The surface this binder covers is a patchwork of helix, strand and loop, where exposed hydrophobic side chains lie beside charged ones. It belongs to a NifB/NifX family molybdenum-iron cluster-binding protein from Cerasicoccus, and the sequence may represent just one domain.

Target: MTITQNIHRLAVPVETNDGLDSKICPHFGKAPFFALVDTDGSNFECLTAESARLTGECAPIQGLTQRGCRILFGQNMGRGALLRAHEAGLLIFHAAGCRTVAEILKVHQDGLSIDLPDSALCDHHEHGHHHGHDHCECEH

The binder is an antibody Fv, starting from: VH: EVQLLESGGGLVQPGGSLRLSCAASGLTSDDYMSTWVRQAPGKGLEWVSGITQKRGSTYYADSVKGRFTISRDNSKNTLYLQMNSLRAEDTAVYYCAKVKYGQGTFEYWGQGTLVTVSS VL: DIQMTQSPSSLSASVGDRVTITCRSSQGNNILVAWYQQKPEKAPQSLIYATTNLQSGVPSRFSGSGSGTDFTLTISNLQPEDFATYYCQQFDVGPFTFGGGTKVEIK

A model of the two together, with the target as the first chain:
Amino acid sequence: MTITQNIHRLAVPVETNDGLDSKICPHFGKAPFFALVDTDGSNFECLTAESARLTGECAPIQGLTQRGCRILFGQNMGRGALLRAHEAGLLIFHAAGCRTVAEILKVHQDGLSIDLPDSALCDHHEHGHHHGHDHCECEH
Amino acid sequence: EVQLLESGGGLVQPGGSLRLSCAASGLTSDDYMSTWVRQAPGKGLEWVSGITQKRGSTYYADSVKGRFTISRDNSKNTLYLQMNSLRAEDTAVYYCAKVKYGQGTFEYWGQGTLVTVSS
Amino acid sequence: DIQMTQSPSSLSASVGDRVTITCRSSQGNNILVAWYQQKPEKAPQSLIYATTNLQSGVPSRFSGSGSGTDFTLTISNLQPEDFATYYCQQFDVGPFTFGGGTKVEIK
Repeated sequence: MTITQNIHRLAVPVETNDGLDSKICPHFGKAPFFALVDTDGSNFECLTAESARLTGECAPIQGLTQRGCRILFGQNMGRGALLRAHEAGLLIFHAAGCRTVAEILKVHQDGLSIDLPDSALCDHHEHGHHHGHDHCECEH
Repeated sequence: EVQLLESGGGLVQPGGSLRLSCAASGLTSDDYMSTWVRQAPGKGLEWVSGITQKRGSTYYADSVKGRFTISRDNSKNTLYLQMNSLRAEDTAVYYCAKVKYGQGTFEYWGQGTLVTVSS
Repeated sequence: DIQMTQSPSSLSASVGDRVTITCRSSQGNNILVAWYQQKPEKAPQSLIYATTNLQSGVPSRFSGSGSGTDFTLTISNLQPEDFATYYCQQFDVGPFTFGGGTKVEIK
């Protein structure tokens, strides 16, 4: 049974709280808000990033998981956040050209969600001239 | 083995109509979006239209919107493209193709059927 | 409304050469790109999905890279069977867009 055949809760990093019209934030770790919604479009909730995080958490992976999220959408995600999301058993998709939560829902409901590839990992360490930083400090 | 076979191409005058069909076999999964992609002689690939498997949502390139209609008959595993108000620039080989979920790529392609629009 | 501008439109190369083909998106960043090979009178075949991932059965001499709006297909150690036309493709909500193609010819 695939995730697209059942109703599950998904989380999207967003720039604003405008319901399903909320604009996707391209950088998971920098998102000011997270939109939570069931895959059928019901039960919309928007959290500030601070409210989504558990104490001591850089990206809100555990916090979103505890709120019942099983699906995560993103465009750029830090390696540490990605690792923790995999450890939590989350399904992780790329937002691939979507601009709003509503567009993500349409793409997902149509079965066109694209798995988050290695090329979507944040390259927030500097352009290779600087001492690179190596792990999940919410660095973008 | 997955096979896609297009039919219905031919010669038609500008302003005319034509209906393409694509018969699918060997594909037992619901994990694909059905599409039409065309290629004018000596030119590149152009996506034309798509229809999703479960919801039947339809998508069209701007160049064909309002003139072409994609549809399907799941009982026959057949995809259709109704082409109306044909123009010379619609001359192309038309491919049926299936887009794989999770990858977003055109994984299965037919052999193509030629549509020629000329006086 | 996304255009994929592919360059060069053609190139000549010899067996053993390293070939680089580029594709640029007209808008957006963080899009995903696929690459296809098409031989004369044949349907295209998928090589690369999601910018960097090789399709099953594709030789490791093919590689994809890129981010933002600029994407590259590289063929190292060009073989006789690699003389073909290559297309990039992006996914957007609703429409798929292909690049104009790059014909790789034997020198």

Binder residues carry H: for the heavy chain or L: for the light, and unprefixed residues are the target's. Numbering runs sequentially along each chain. Every structure and every change in binding here comes from computation, not measurement.

At the outset, CDR-H2 meets K106, Q109 and D110 on a target helix. CDR-H3 lies along G111 to D115, where a loop runs into a strand, and the light chain covers Q75, H94, G97, I114 and P117. Each mutant is made from the working design, the best so far, and compared with it.

The H:G104N mutant is predicted to bind more strongly. The glycine in CDR-H3 only grazes I114, whereas asparagine hydrogen-bonds to the backbone of L112. H:G102 loses its backbone bonds to S113 and D115, but a side chain that reaches the target from position 104 seems worth the trade. This becomes the working design.

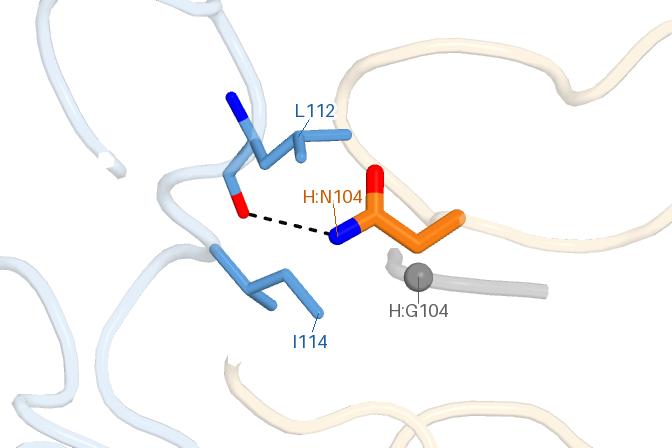
H:G104N beside L112 and I114, with the old side chain in gray, the new one in orange and target residues in blue. The close-ups each come from a single predicted structure, whose polar contacts are dashed; the discussion ignores those that don't recur across predictions.

Carrying H:Y101W and L:N30H, the binder is predicted to interact far more weakly. In the working design, H:Y101 rests against G111 and L112, and L:N30 in CDR-L1 hydrogen-bonds to N76. Both replacements are bulkier and may not fit, but the mutant has no reliable docked structure, and neither edit can be singled out.

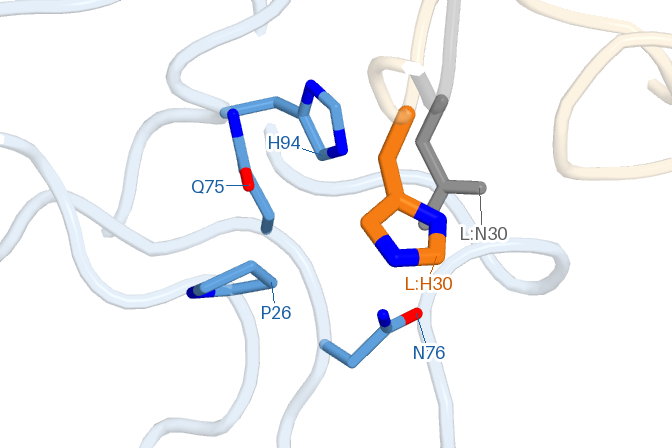
L:N30H with P26, Q75, N76 and H94.

Compared with the working design, H:S57R shows a large predicted loss of affinity. This CDR-H2 serine hydrogen-bonds to D110. Arginine might seem a natural partner for an aspartate, yet the model cannot place the mutant with confidence. Perhaps it is too long, or unwelcome near the positive charges of H:R55 and K106.

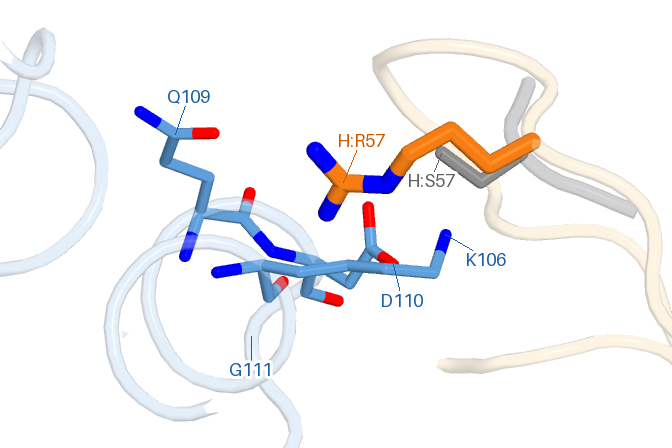
H:S57R laid onto the working design's pose, near K106, Q109, D110 and G111.

For H:S57Y, the computed verdict is much worse binding. Tyrosine keeps a hydroxyl but holds it at the far end of a ring, presumably out of position for the serine's bond to D110. No dependable pose emerges.

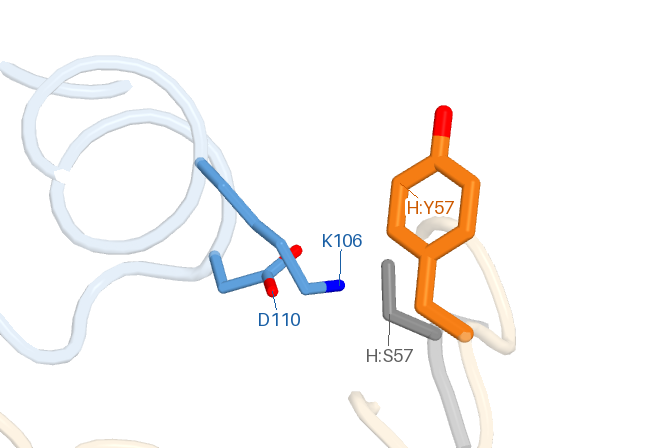
H:S57Y laid onto the working design's pose, beside K106 and D110.

H:S57K with H:Y59F gives a binder predicted to be severely impaired. H:Y59 lies against K106 and L112 and, like H:S57, hydrogen-bonds to D110. Together the edits strip both hydroxyls from around that aspartate, a plausible cause, though the binding geometry is unresolved and their shares are unknown.

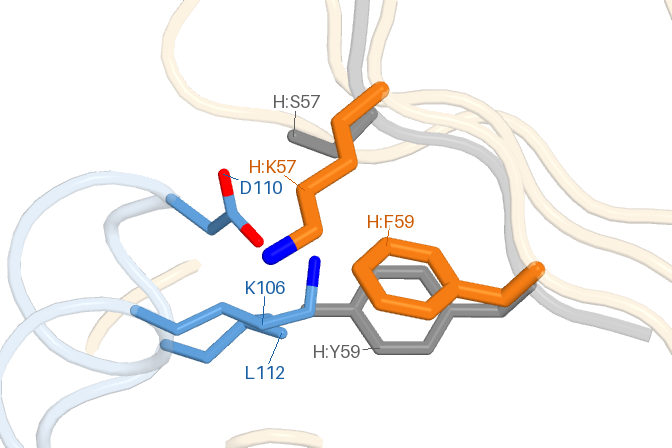
H:Y59F and H:S57K laid onto the working design's pose, with K106, D110 and L112.

In the mutant with H:R55A and H:S57N, modelled recognition of the target is far poorer. H:R55, also in CDR-H2, forms a salt bridge with D110 and both leans on and hydrogen-bonds to Q109, although it sits close to the like charge of K106. Alanine would relieve that repulsion but surrender the favorable contacts, while the serine's bond is disturbed too. The pose is uncertain.

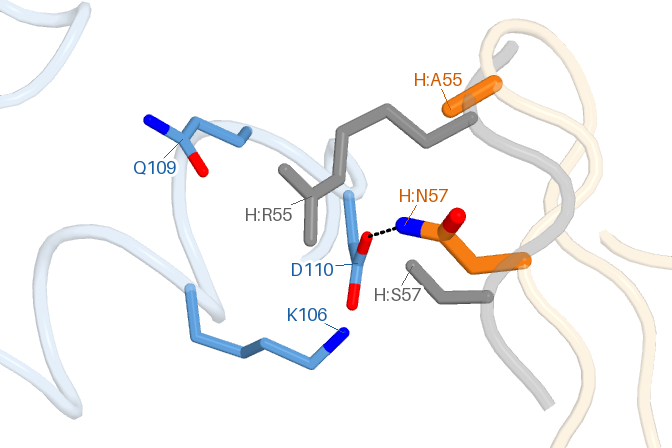
H:R55A and H:S57N near K106, Q109 and D110.

The mutant combining H:R55D and L:L32N is expected to bind much less strongly. The first edit puts a negative charge where arginine paired with D110. The second makes a polar residue of the CDR-L1 leucine that nestles against H94, I114 and P117. Either could hurt, and there is no trustworthy structure to inspect.

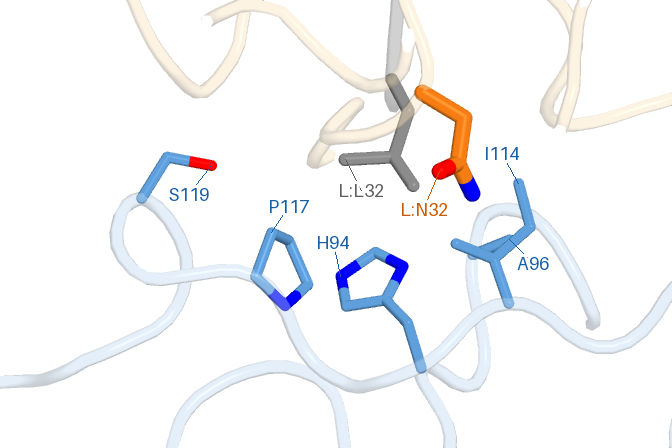
L:L32N laid onto the working design's pose, among H94, A96, I114, P117 and S119.

With H:S57N alone, the expected interaction is weaker. Asparagine can donate hydrogen bonds, but it may not reproduce serine's short reach to D110, and its placement is unclear. The loss is smaller than when H:R55A accompanies it, which suggests that the arginine makes its own contribution.

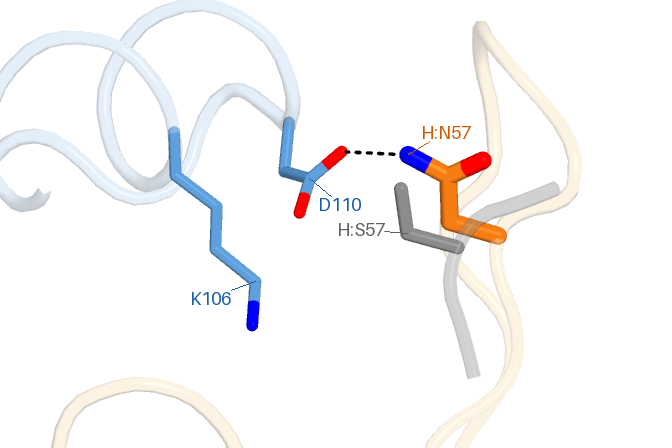
H:S57N beside K106 and D110.

Relative to the working design, H:S57G with L:F96K brings a steep drop in predicted affinity. Glycine has no side chain to offer D110, and lysine puts a charge in CDR-L3 where phenylalanine brushes the hydrophobic L112. Both are plausible costs, but the model settles on no convincing arrangement.

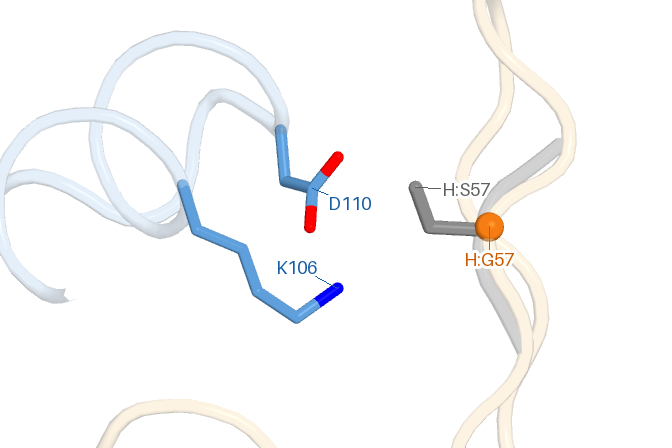
H:S57G laid onto the working design's pose, near K106 and D110.

The computed verdict on H:S57A with L:N30R is sharply worsened binding. Alanine is nearly serine's size but lacks the hydroxyl that bonds to D110, while a long, charged arginine replaces the asparagine bonded to N76. With the pose in doubt and two edits at once, the cause stays open.

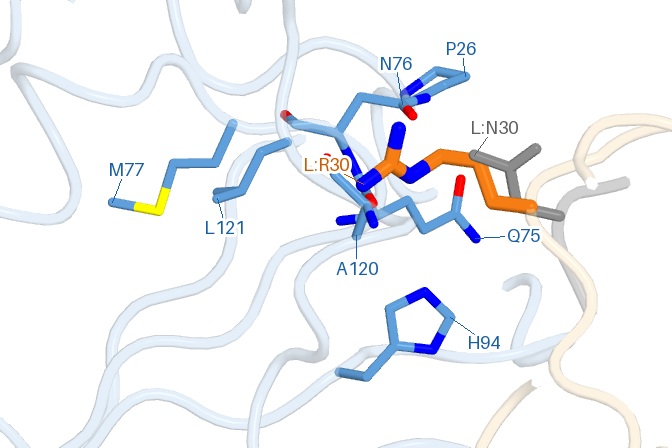
L:N30R laid onto the working design's pose, with nearby residues including Q75, N76 and H94.

H:S57T with H:G102A yields a much poorer binder in the prediction. Threonine keeps a hydroxyl that could reach D110, and the glycine only skims G111, S113 and I114. Each edit adds just a methyl group, so space may be tight at one site or both, though no firm pose confirms it. The working design still carries only H:G104N.

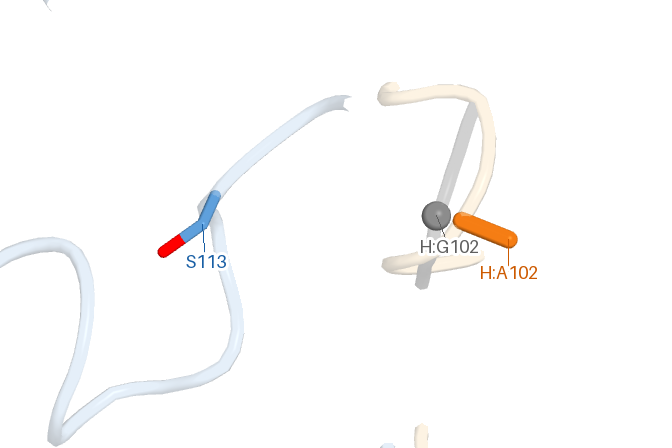
H:G102A laid onto the working design's pose, beside S113.

With H:N104V and L:N53I, predicted recognition is better. Valine gives up the asparagine's bond to the L112 backbone and settles against L112 and I114. In CDR-L2, isoleucine reaches A120, where asparagine had no lasting contact. Elsewhere, H:M33 regains contact with L112, H:G102 recovers its backbone bond to D115, and L:F91 shifts from I114 to V107. Both edits bring nonpolar side chains to nonpolar surface, which may explain the gain, and both are carried forward.

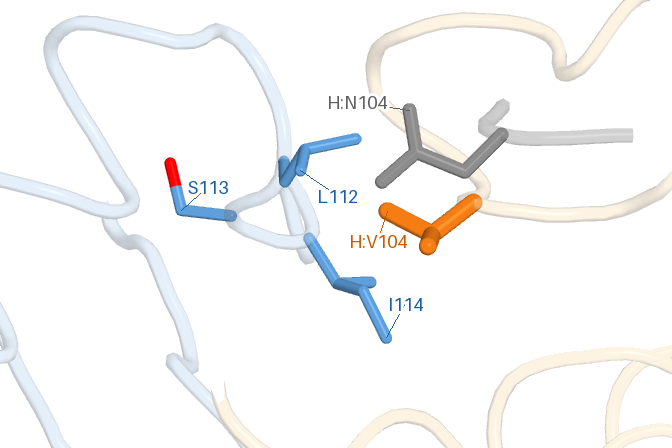
H:N104V with L112, S113 and I114.

The L:D92L mutant is predicted to bind less strongly. This CDR-L3 aspartate forms a salt bridge with R99, which leucine exchanges for contact with G97. L:F91 also loses touch with V107 and L112, and L:V93 with C98. The charge pair may help seat the whole loop, so the aspartate stays.

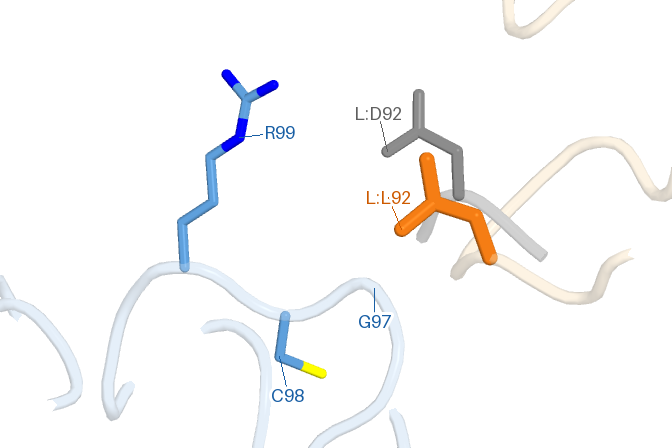
L:D92L beside G97, C98 and R99.

Carrying H:R55L and L:F91Y, the binder forms a far weaker modelled interaction. Leucine cannot supply the arginine's salt bridge to D110 or hydrogen bond to Q109, and tyrosine adds a hydroxyl to a ring lying against V107 and L112. The mutant cannot be docked reliably, and the blame cannot be divided.

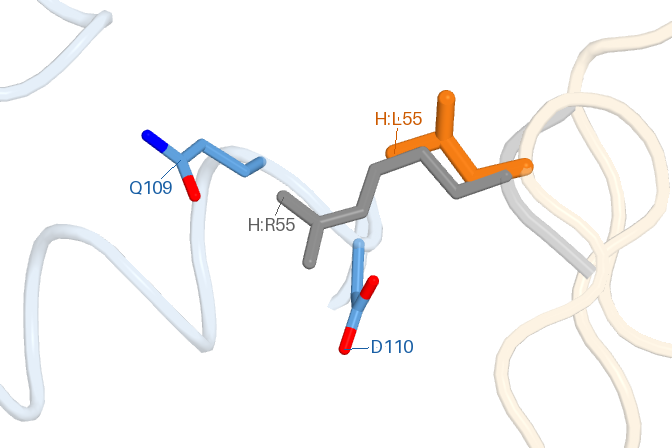
H:R55L laid onto the working design's pose, near Q109 and D110.

Against the working design, L:F91M with L:P95L shows a large gain in predicted affinity. Methionine keeps the phenylalanine's contact with L112 but not with V107, and position 95 has no stable target contact as either proline or leucine. L:N30 gains a hydrogen bond to H94, while L:V93 leaves C98. These contacts do not explain so large a gain. A more flexible side chain and the removal of a proline might let CDR-L3 settle differently. Both edits join the working design.

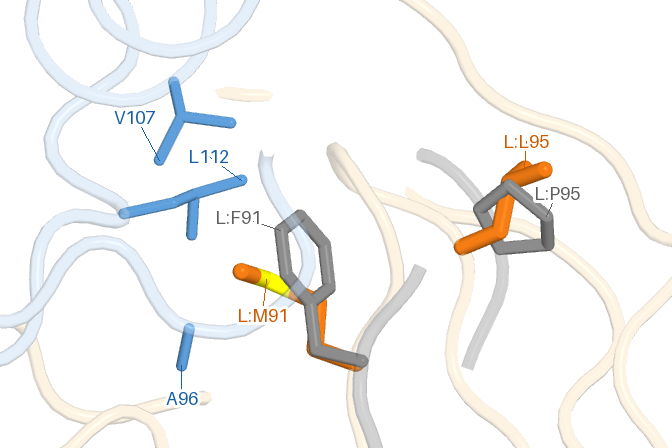
L:F91M and L:P95L with A96, V107 and L112.

For H:M33W with H:R55K, the computed verdict is worse binding. Tryptophan in CDR-H1 keeps the methionine's contact with L112 and adds a hydrogen bond to the D110 backbone. Lysine, despite retaining the charge, loses the salt bridge to D110 and only grazes Q109. H:Y59 gains a bond to K106 and L:Y49 touches I114, but the bonds from H:S57 to D110 and L:N30 to H94 disappear. Weaker engagement of the D110 side chain is a likely cause, though either edit could be responsible.

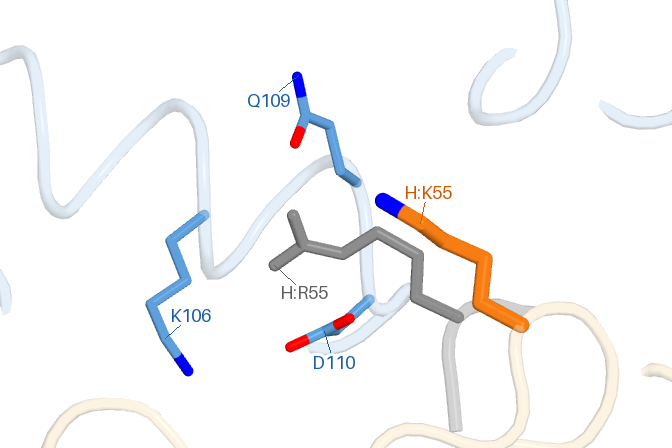
H:R55K near K106, Q109 and D110.

The best design overall carries H:G104V, L:N53I, L:F91M and L:P95L. It is predicted to bind far better than the start, with moderate confidence in the modelled interface.

Final design: VH: EVQLLESGGGLVQPGGSLRLSCAASGLTSDDYMSTWVRQAPGKGLEWVSGITQKRGSTYYADSVKGRFTISRDNSKNTLYLQMNSLRAEDTAVYYCAKVKYGQVTFEYWGQGTLVTVSS VL: DIQMTQSPSSLSASVGDRVTITCRSSQGNNILVAWYQQKPEKAPQSLIYATTILQSGVPSRFSGSGSGTDFTLTISNLQPEDFATYYCQQMDVGLFTFGGGTKVEIK

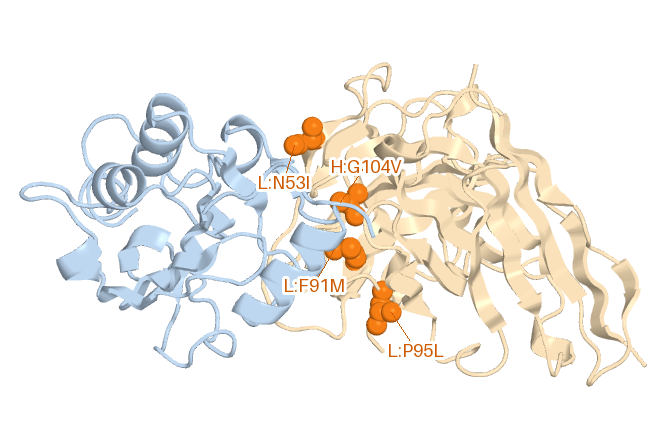
The whole final complex, with the target in pale blue, the binder in pale orange and side chains that differ from the start as orange spheres.

The predictions favor a binder that surrounds D110 with well-placed polar partners: arginine at H:55, serine at H:57 and the hydroxyls of H:T52 and H:Y59. Every mutant that replaces the arginine or serine fares worse, though only H:S57R, H:S57Y and H:S57N are tested alone. Avoid extra bulk at H:57, and do not assume that lysine can stand in for H:R55.

Around L112 and I114, they favor hydrophobic cover from H:M33, H:Y101, H:V104, L:L32 and L:M91, with H:G102 bonding backbone to backbone with D115. L:I53 extends that cover to P117 and A120. The valine and isoleucine are supported only as a pair, as are L:M91 and L:L95. At the light chain's edge, the modelled preference is to keep L:N30 near Q75 and H94, and to leave L:D92 paired with R99 rather than trade that salt bridge for nonpolar contact.